Client: How does a binder grip a helical surface where small hydrophobic patches lie among charged and polar side chains? My target is a Chloroflexota protein containing a signal transduction histidine kinase dimerisation/phosphoacceptor domain.

Its sequence is: MDVTSEIDKLAKCTAELKILAQDDLQRHDLDLIAASIQKFRLNWAERLPPETITPQDRDFLVHKLRTPFNTIVGLSQPGIIEGYQGLDDTQTALYNQIYLTGLAILDYVKSIYTIL

The starting 70-residue minibinder is: MTEKEMIKAKRKEAIELIEELKELDKKLNVDIDKLIENDEGTLDMSNVGEFDELLYVLKRQIEFAKAALA

Folding the sequences together gives this model.
Amino acid sequence: MDVTSEIDKLAKCTAELKILAQDDLQRHDLDLIAASIQKFRLNWAERLPPETITPQDRDFLVHKLRTPFNTIVGLSQPGIIEGYQGLDDTQTALYNQIYLTGLAILDYVKSIYTIL
Amino acid sequence: MTEKEMIKAKRKEAIELIEELKELDKKLNVDIDKLIENDEGTLDMSNVGEFDELLYVLKRQIEFAKAALA
């Protein structure tokens, strides 16, 4: 997986949704998603390769890489977004892309860093 | 209240919400694998702001799960 490309996809979808959003709750949640994407981007850039990391540092790194996805995936869930006013098919497709891409990155991170 | 005491209280609240979400997931009988499961590792957050964000997300997920059961 090209994680940088997938992170950029998350950021693009979030930016497009920020332009389209008309609901204050939706804008609030998108700000949290955007901040979490940047938090993950920084943590991913500073990561240690799996072969060079100690078991103790591995647990801490995996925690730092997973935590942003509580927000990214949690606030893009189909059930959550149904509560926004003015949600249209274009916005729904962008949220689904964030949701599925977020899950795929999370699964990939878990697979390469062995979760203890 | 100190920051350390606030973190401890918010961690306790997060644990309670995660347990509630797991119970709601069982009642839905549809295996909500798309809900984020927060394990003990995600509860080792370093500041109040990180816990506040987690609590917000958990509460939103619980509200959804309850609505789906209604």

Consultant: It has to cover those patches while finding partners for the polar groups it buries. The structures and binding effects I describe may be plausible, but all are computed rather than measured.

Client: The first trial makes the binder replacements L35S, E53Y and Y56L. What happens?

Consultant: Leu35 grazes target Gln77 and Tyr99, and Glu53 hydrogen-bonds to target Ser36 and Thr71. Tyr56 lies against target His28, Leu32 and Leu75 and bonds to Asp29. The variant ranks lower, so the start remains the working design. No reliable pose emerges; lost hydrogen bonds may contribute, but the replacements cannot be judged separately.

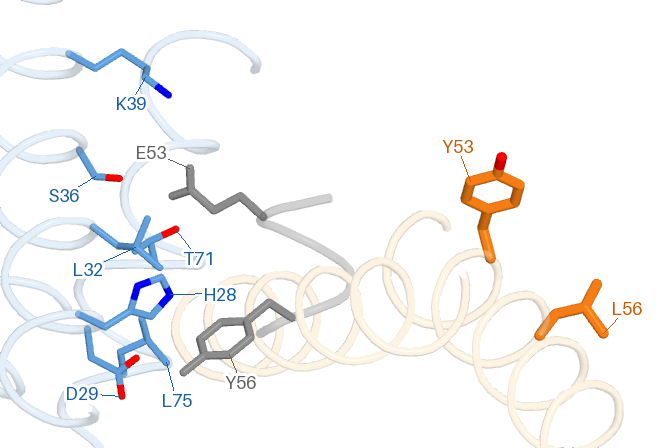
Y56L and E53Y overlaid on the earlier pose near target Asp29, Ser36 and Thr71, with old side chains gray, new ones orange and target residues blue. Here and below, any dashes link polar atoms that lie close in one sampled model; the description keeps to bonds found in a majority of the models.

Client: What about G41E, M45Q and A67E?

Consultant: The Gly41 backbone bonds to target His63, Met45 brushes target His63 and Thr67, and Ala67 has no lasting partner. Predicted affinity is far higher, and all three are kept. Gln45 rests on target His63, binder Glu50 bonds to that histidine, and Glu67 bonds to target Tyr84. These gains may outweigh placing Glu41 near the like charge of target Asp59.

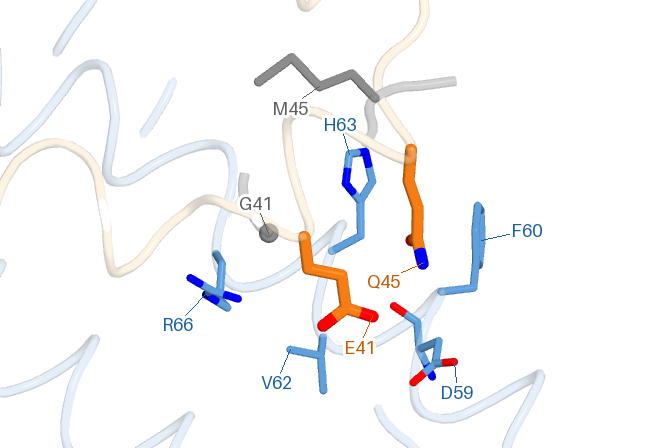
M45Q and G41E near target Asp59, His63 and Arg66, with the old binder overlaid on the new pose.

Client: And D25Q, in helix 1?

Consultant: Asp25 only skims target Gln77. The variant is a poorer predicted binder. Gln25 finds no steady partner, and binder Val57 loses target Thr71, though the contacts do not show why.

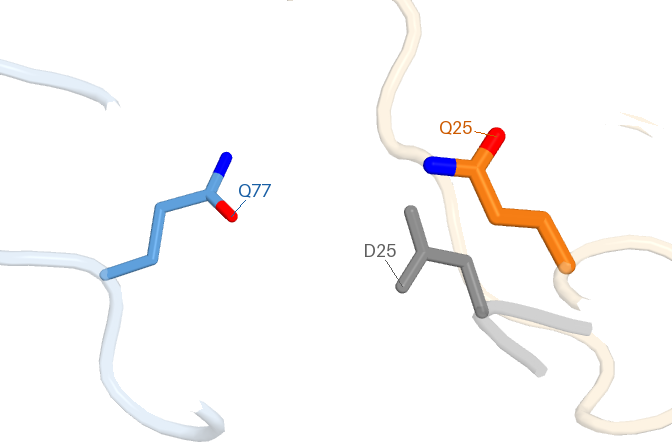
D25Q beside target Gln77.

Client: What does L28Y do in the same helix?

Consultant: Leu28 sits against target Ile81. The replacement is predicted to diminish binding. Tyr28 holds no contact, although binder Leu35 gains target Gln77 and Tyr99. The larger ring may fit poorly here.

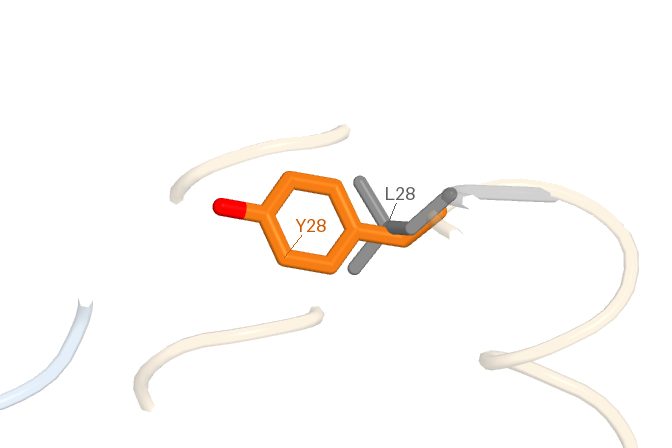
L28Y, with the old binder overlaid on the new pose and no target residue near enough to draw.

Client: Suppose L35M, N38L, R60A and Q61L come together?

Consultant: Leu35 has only glancing contacts, and Asn38 no steady ones. Arg60 lies on target Leu25 and Leu75 and forms a salt bridge with Asp29, while Gln61 covers target Gly74 and bonds to Gln77. The set ranks lower. The pose shifts, and Met35 reaches target Val73, but Leu38 is unengaged and Ala60 and Leu61 hardly touch. A looser hold by helix 3 is a likely cause.

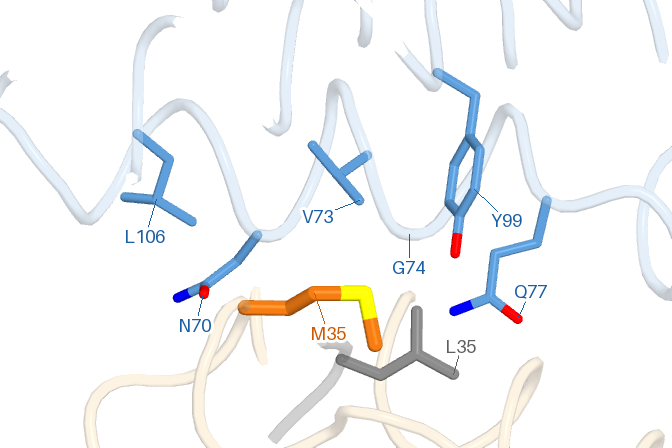
L35M among target Asn70, Val73, Gln77 and Tyr99.

Client: How does V57L fare?

Consultant: Val57, in helix 3, nestles against target Thr71, Gly74 and Leu75. Predicted affinity is lower. Leu57 trades target Gly74 for Asn70, and binder Glu53 loses its bonds to target Ser36 and Thr71. The longer side chain probably disrupts a close fit between helices.

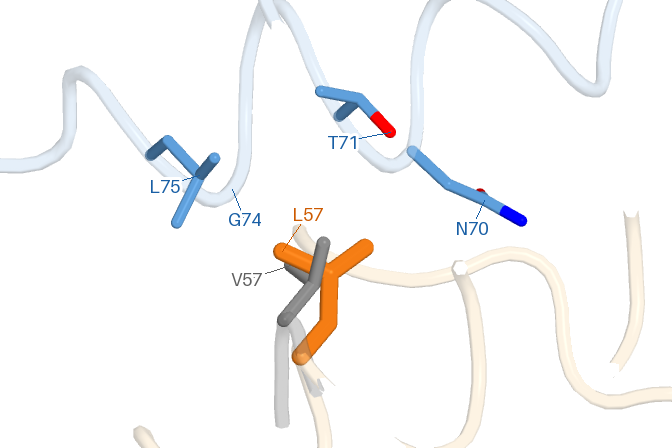
V57L facing target Asn70, Thr71, Gly74 and Leu75.

Client: And L35S alone?

Consultant: Leu35, in helix 2, lightly touches target Asn70, Val73, Gln77 and Tyr99. Serine is predicted to destabilize the complex greatly. There is no dependable pose to interpret, but it may be too small to fill this space.

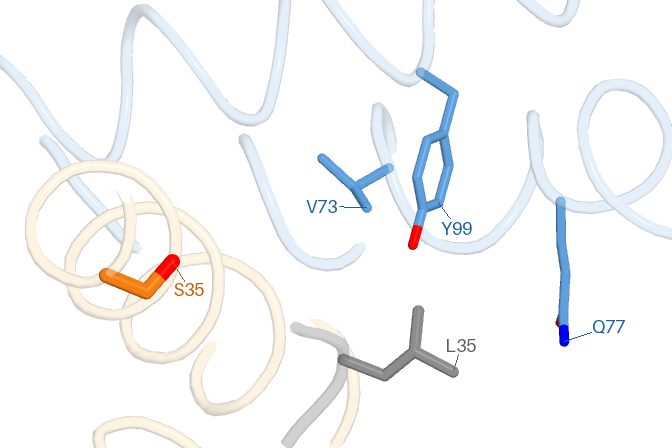
L35S overlaid on the earlier pose near target Val73, Gln77 and Tyr99.

Client: What about L28V?

Consultant: Leu28 still leans on target Ile81. This variant is a better predicted binder and becomes the working design. Val28 has no steady contact, while binder Leu35 settles onto target Val73 and Gln77. Tyrosine also gives up Ile81, so the difference may be that a smaller residue lets its neighbours seat better.

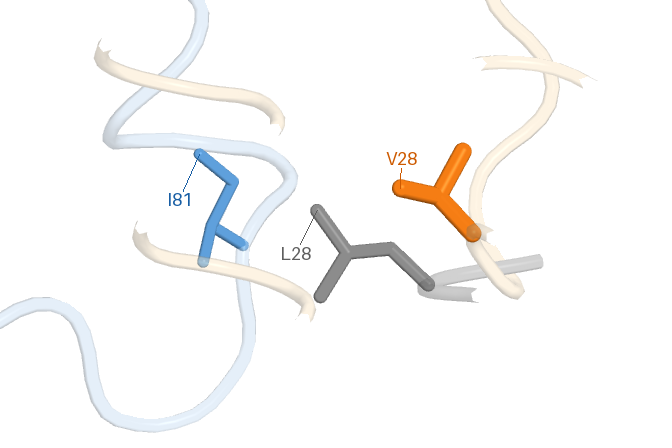
L28V near target Ile81.

Client: How about D39Y, in helix 2?

Consultant: Asp39 just reaches target Asn70. The replacement is predicted to boost binding and is kept. Tyr39 lies against that asparagine, and binder Lys34 gains packing with target Asp107. The ring probably covers surface that the short carboxylate cannot.

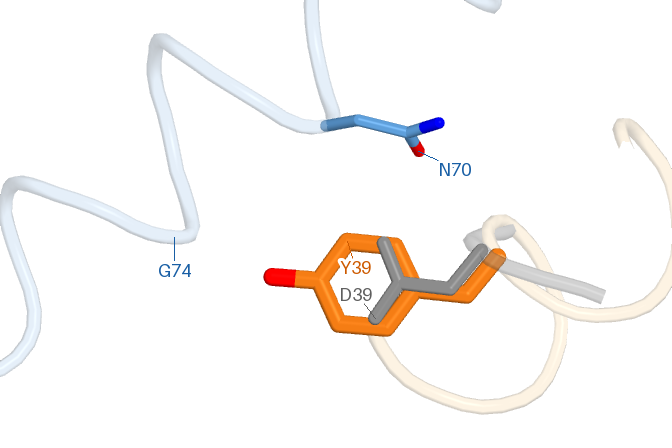
D39Y beside target Asn70 and Gly74.

Client: What follows from L35M, E37A and E50R?

Consultant: Leu35 contacts target Val73, and Glu37 pairs with target Lys110. Glu50 bonds to target His63, touches Thr67 and pairs with Lys64. Predicted affinity is far lower. Met35 touches target Asn70 and Val73, but Ala37 has no partner and Arg50 approaches positive target Lys39. Removing acids from a basic surface is the likeliest cost, though neither is tested alone.

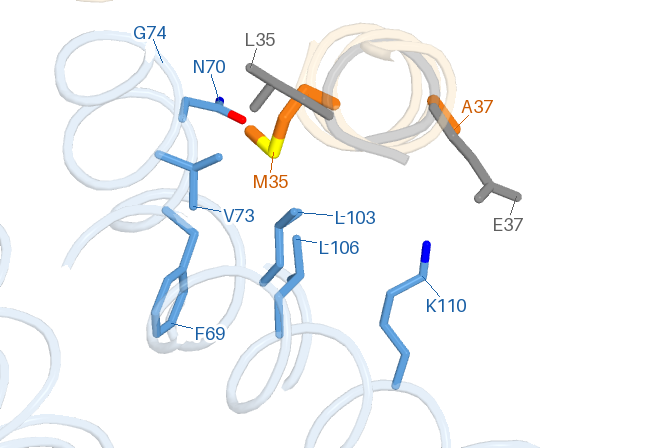
L35M and E37A near target Asn70, Val73 and Lys110.

Client: And the charge reversal R60E?

Consultant: Arg60 pairs with target Asp29 and lies along Leu25 and Leu75. The variant ranks about the same, and arginine stays. Glu60 sits near the like charge of target Asp29 but contacts Leu25 and Ile80, and binder Phe64 also gains Leu25. Packing may compensate, so this salt bridge appears dispensable.

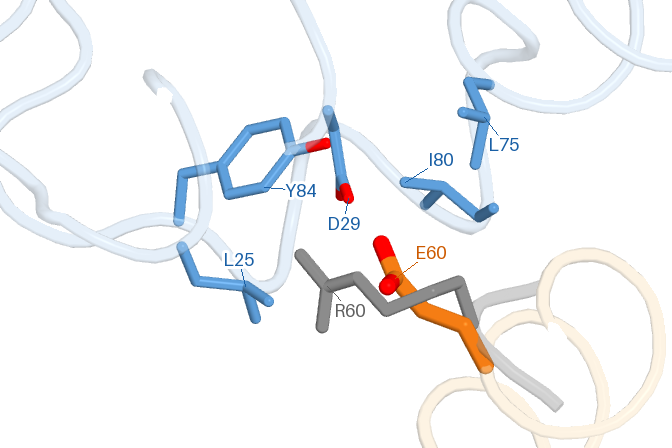
R60E among target Leu25, Asp29, Leu75 and Ile80.

Client: What of L35N, N38S, Q45H and F64L?

Consultant: Leu35 meets target Val73, and Gln45 target His63. Asn38 now bonds to target Asn70 and the Arg66 backbone, while Phe64 fits against target Leu75, Pro78 and Tyr84. The result is a far poorer predicted binder. Asn35 bonds to target Gln77 and His45 retains His63, but Ser38 loses the hydrogen bonds and Leu64 packs only against target Ile80. Those two smaller side chains plausibly account for much of the loss.

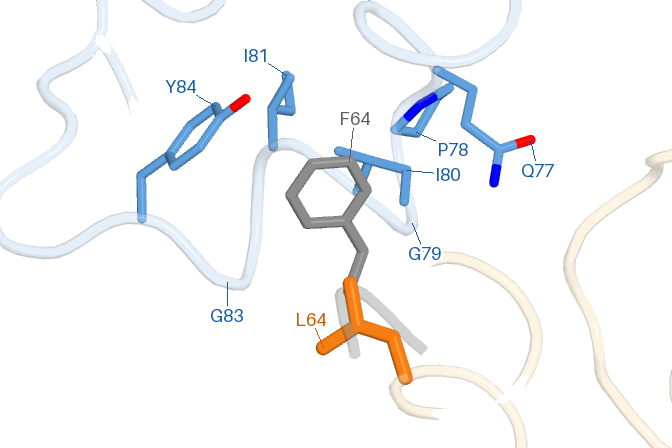
F64L near target Pro78, Ile80 and Tyr84.

Client: How do I32F, L54N, R60F and Q61V do?

Consultant: Loop residue Ile32 skims target Gln77, Ile80 and Tyr99, and Leu54 touches target Asn70. Arg60 pairs with target Asp29, and Gln61 bonds to target Gln77. The combination ranks lower. Phe32, Phe60 and Val61 all reach target Ile80, and Asn54 bonds to Asn70. However, the polar links at 60 and 61 vanish, as does the bond from binder Glu50 to target His63. Added hydrophobic contact apparently fails to repay the combined losses.

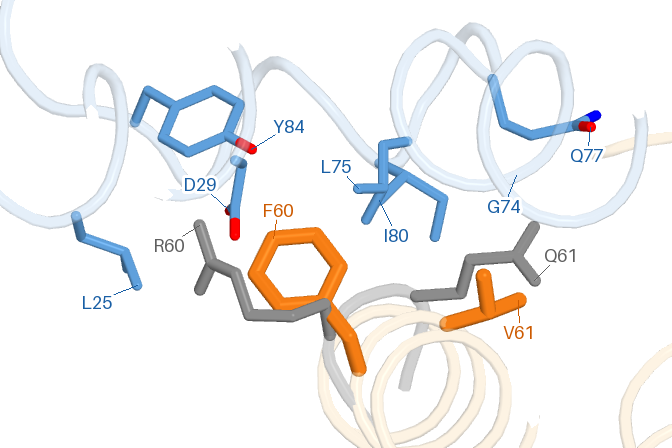
R60F and Q61V near target Asp29, Gly74, Gln77 and Ile80.

Client: And Q45I?

Consultant: Gln45 rests on target His63 from a loop. Isoleucine is predicted to destabilize the complex. It keeps that contact, but binder Glu41 and Glu50 lose salt bridges to target Lys110 and Lys64, respectively. Branching near the backbone may distort the loop.

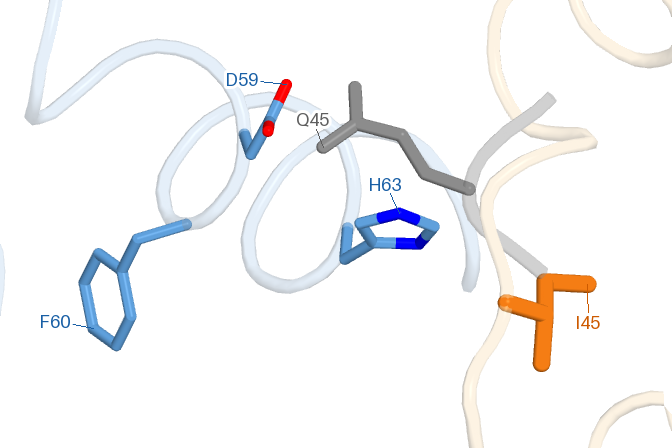
Q45I beside target Asp59, Phe60 and His63.

Client: What happens with N38E, Y39H and S46L?

Consultant: Asn38 bonds to target Arg66 and Asn70, Tyr39 covers that same asparagine, and Ser46 grazes target His63. Predicted affinity is essentially unchanged, so none is kept. Glu38 pairs with target Arg66 and Lys110, His39 bonds to Asn70, and Leu46 stays peripheral. Binder Glu37 loses Lys110, suggesting interactions are merely exchanged.

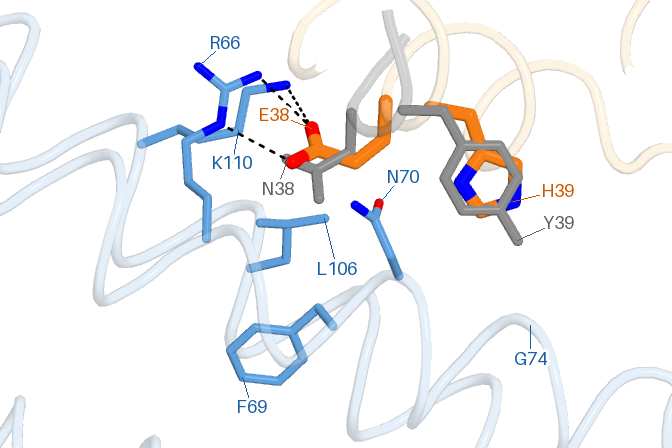
N38E and Y39H near target Arg66, Asn70 and Lys110.

Client: What about D25M, V28L, L35N and Q45M?

Consultant: Asp25 now bonds to target Gln77, Val28 is unengaged, Leu35 touches target Val73, and Gln45 touches target His63. This set ranks higher and becomes the working design. Met25 lies on target Gln77 and Ile81, and Met45 spreads across target Asp59, Phe60 and His63. Leu28 brushes Ile81, and Asn35 retains Val73. The flexible methionines may supply the gain through broader packing, but no replacement is isolated.

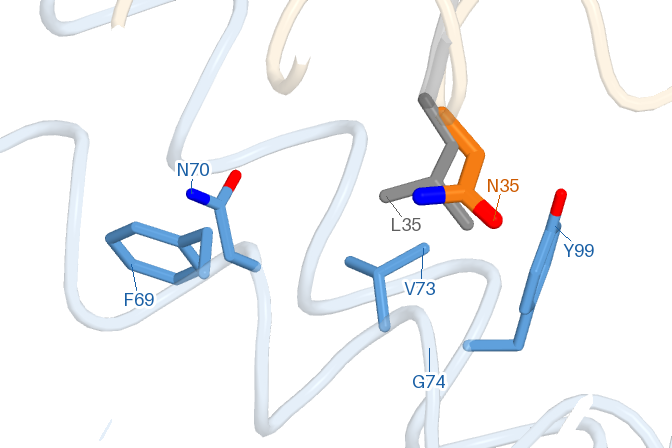
L35N among target Asn70, Val73 and Tyr99.

Client: And S46L by itself?

Consultant: Ser46, in the loop, scarcely meets target His63. The ranking is about level, and serine stays. Leu46 only skims target His63 and Thr67, probably burying too little to matter.

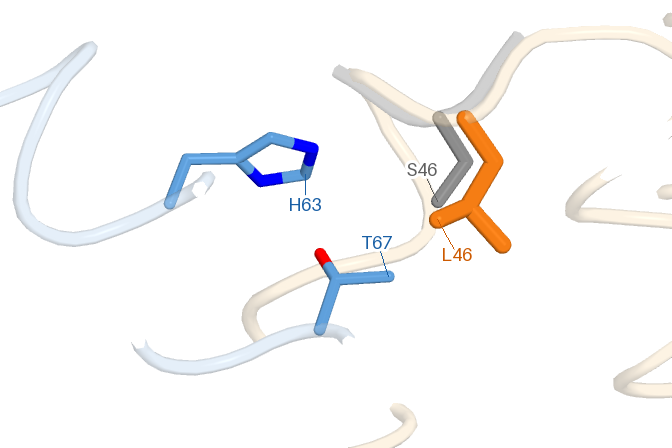
S46L beside target His63 and Thr67.

Client: How do E41A, S46T, V57L and A68G fare?

Consultant: Glu41 pairs with target Arg66 and Lys110, and Val57 fits against target Thr71, Gly74 and Leu75. Ser46 grazes target His63, as Ala68 does target Ile81 and Tyr84. The set is predicted to diminish binding. Ala41 loses the salt bridges, Leu57 swaps target Thr71 for Asn70, Thr46 remains marginal and Gly68 has no partner. The lost charge may hurt, and V57L already ranks lower alone.

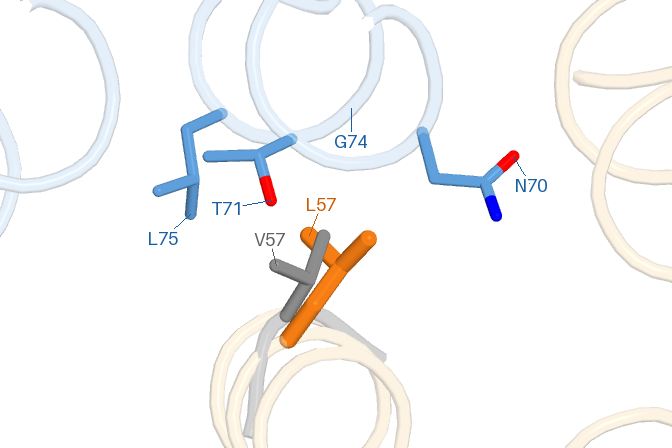
V57L against target Asn70, Thr71, Gly74 and Leu75.

Client: Which design ranks highest overall?

Consultant: The one carrying D25M, L35N, D39Y, G41E and A67E, with Leu28 and Met45 restored. It is a far better predicted binder than the start, with a confidently modelled interface.

Its sequence is: MTEKEMIKAKRKEAIELIEELKELMKKLNVDIDKNIENYEETLDMSNVGEFDELLYVLKRQIEFAKEALA

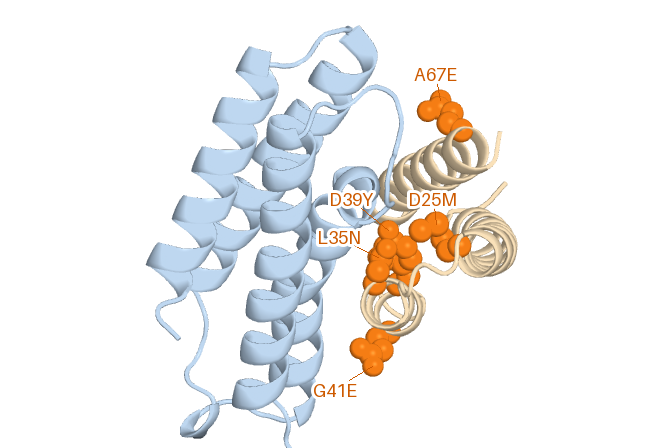
The whole final complex, with the target pale blue, the binder pale orange and side chains that differ from the start as orange spheres.

Client: So what does this target want from a binder?

Consultant: Along helix 2, the predictions favor acids at 37 and 41 facing target Lys110 and Arg66, with Asn38 bonding to target Asn70 and Tyr39 covering it. Position 35 accepts leucine or, in some combinations, asparagine against target Val73. Flexible methionines at 25 and 45 suit the patches around target Ile81 and Phe60.

Along helix 3, they favor compact Val57 over target Gly74 and aromatic Tyr56 and Phe64 on hydrophobic surface. Around these, binder Glu50, Glu53, Gln61 and Glu67 hydrogen-bond to target His63, Ser36, Gln77 and Tyr84, respectively. At 60, packing seems to matter more than charge. Many of these preferences rest on grouped replacements. The clearest things to avoid are serine at 35, leucine at 57, tyrosine at 28, isoleucine at 45 and glutamine at 25, and, less directly, removing the acids that face the target's basic residues.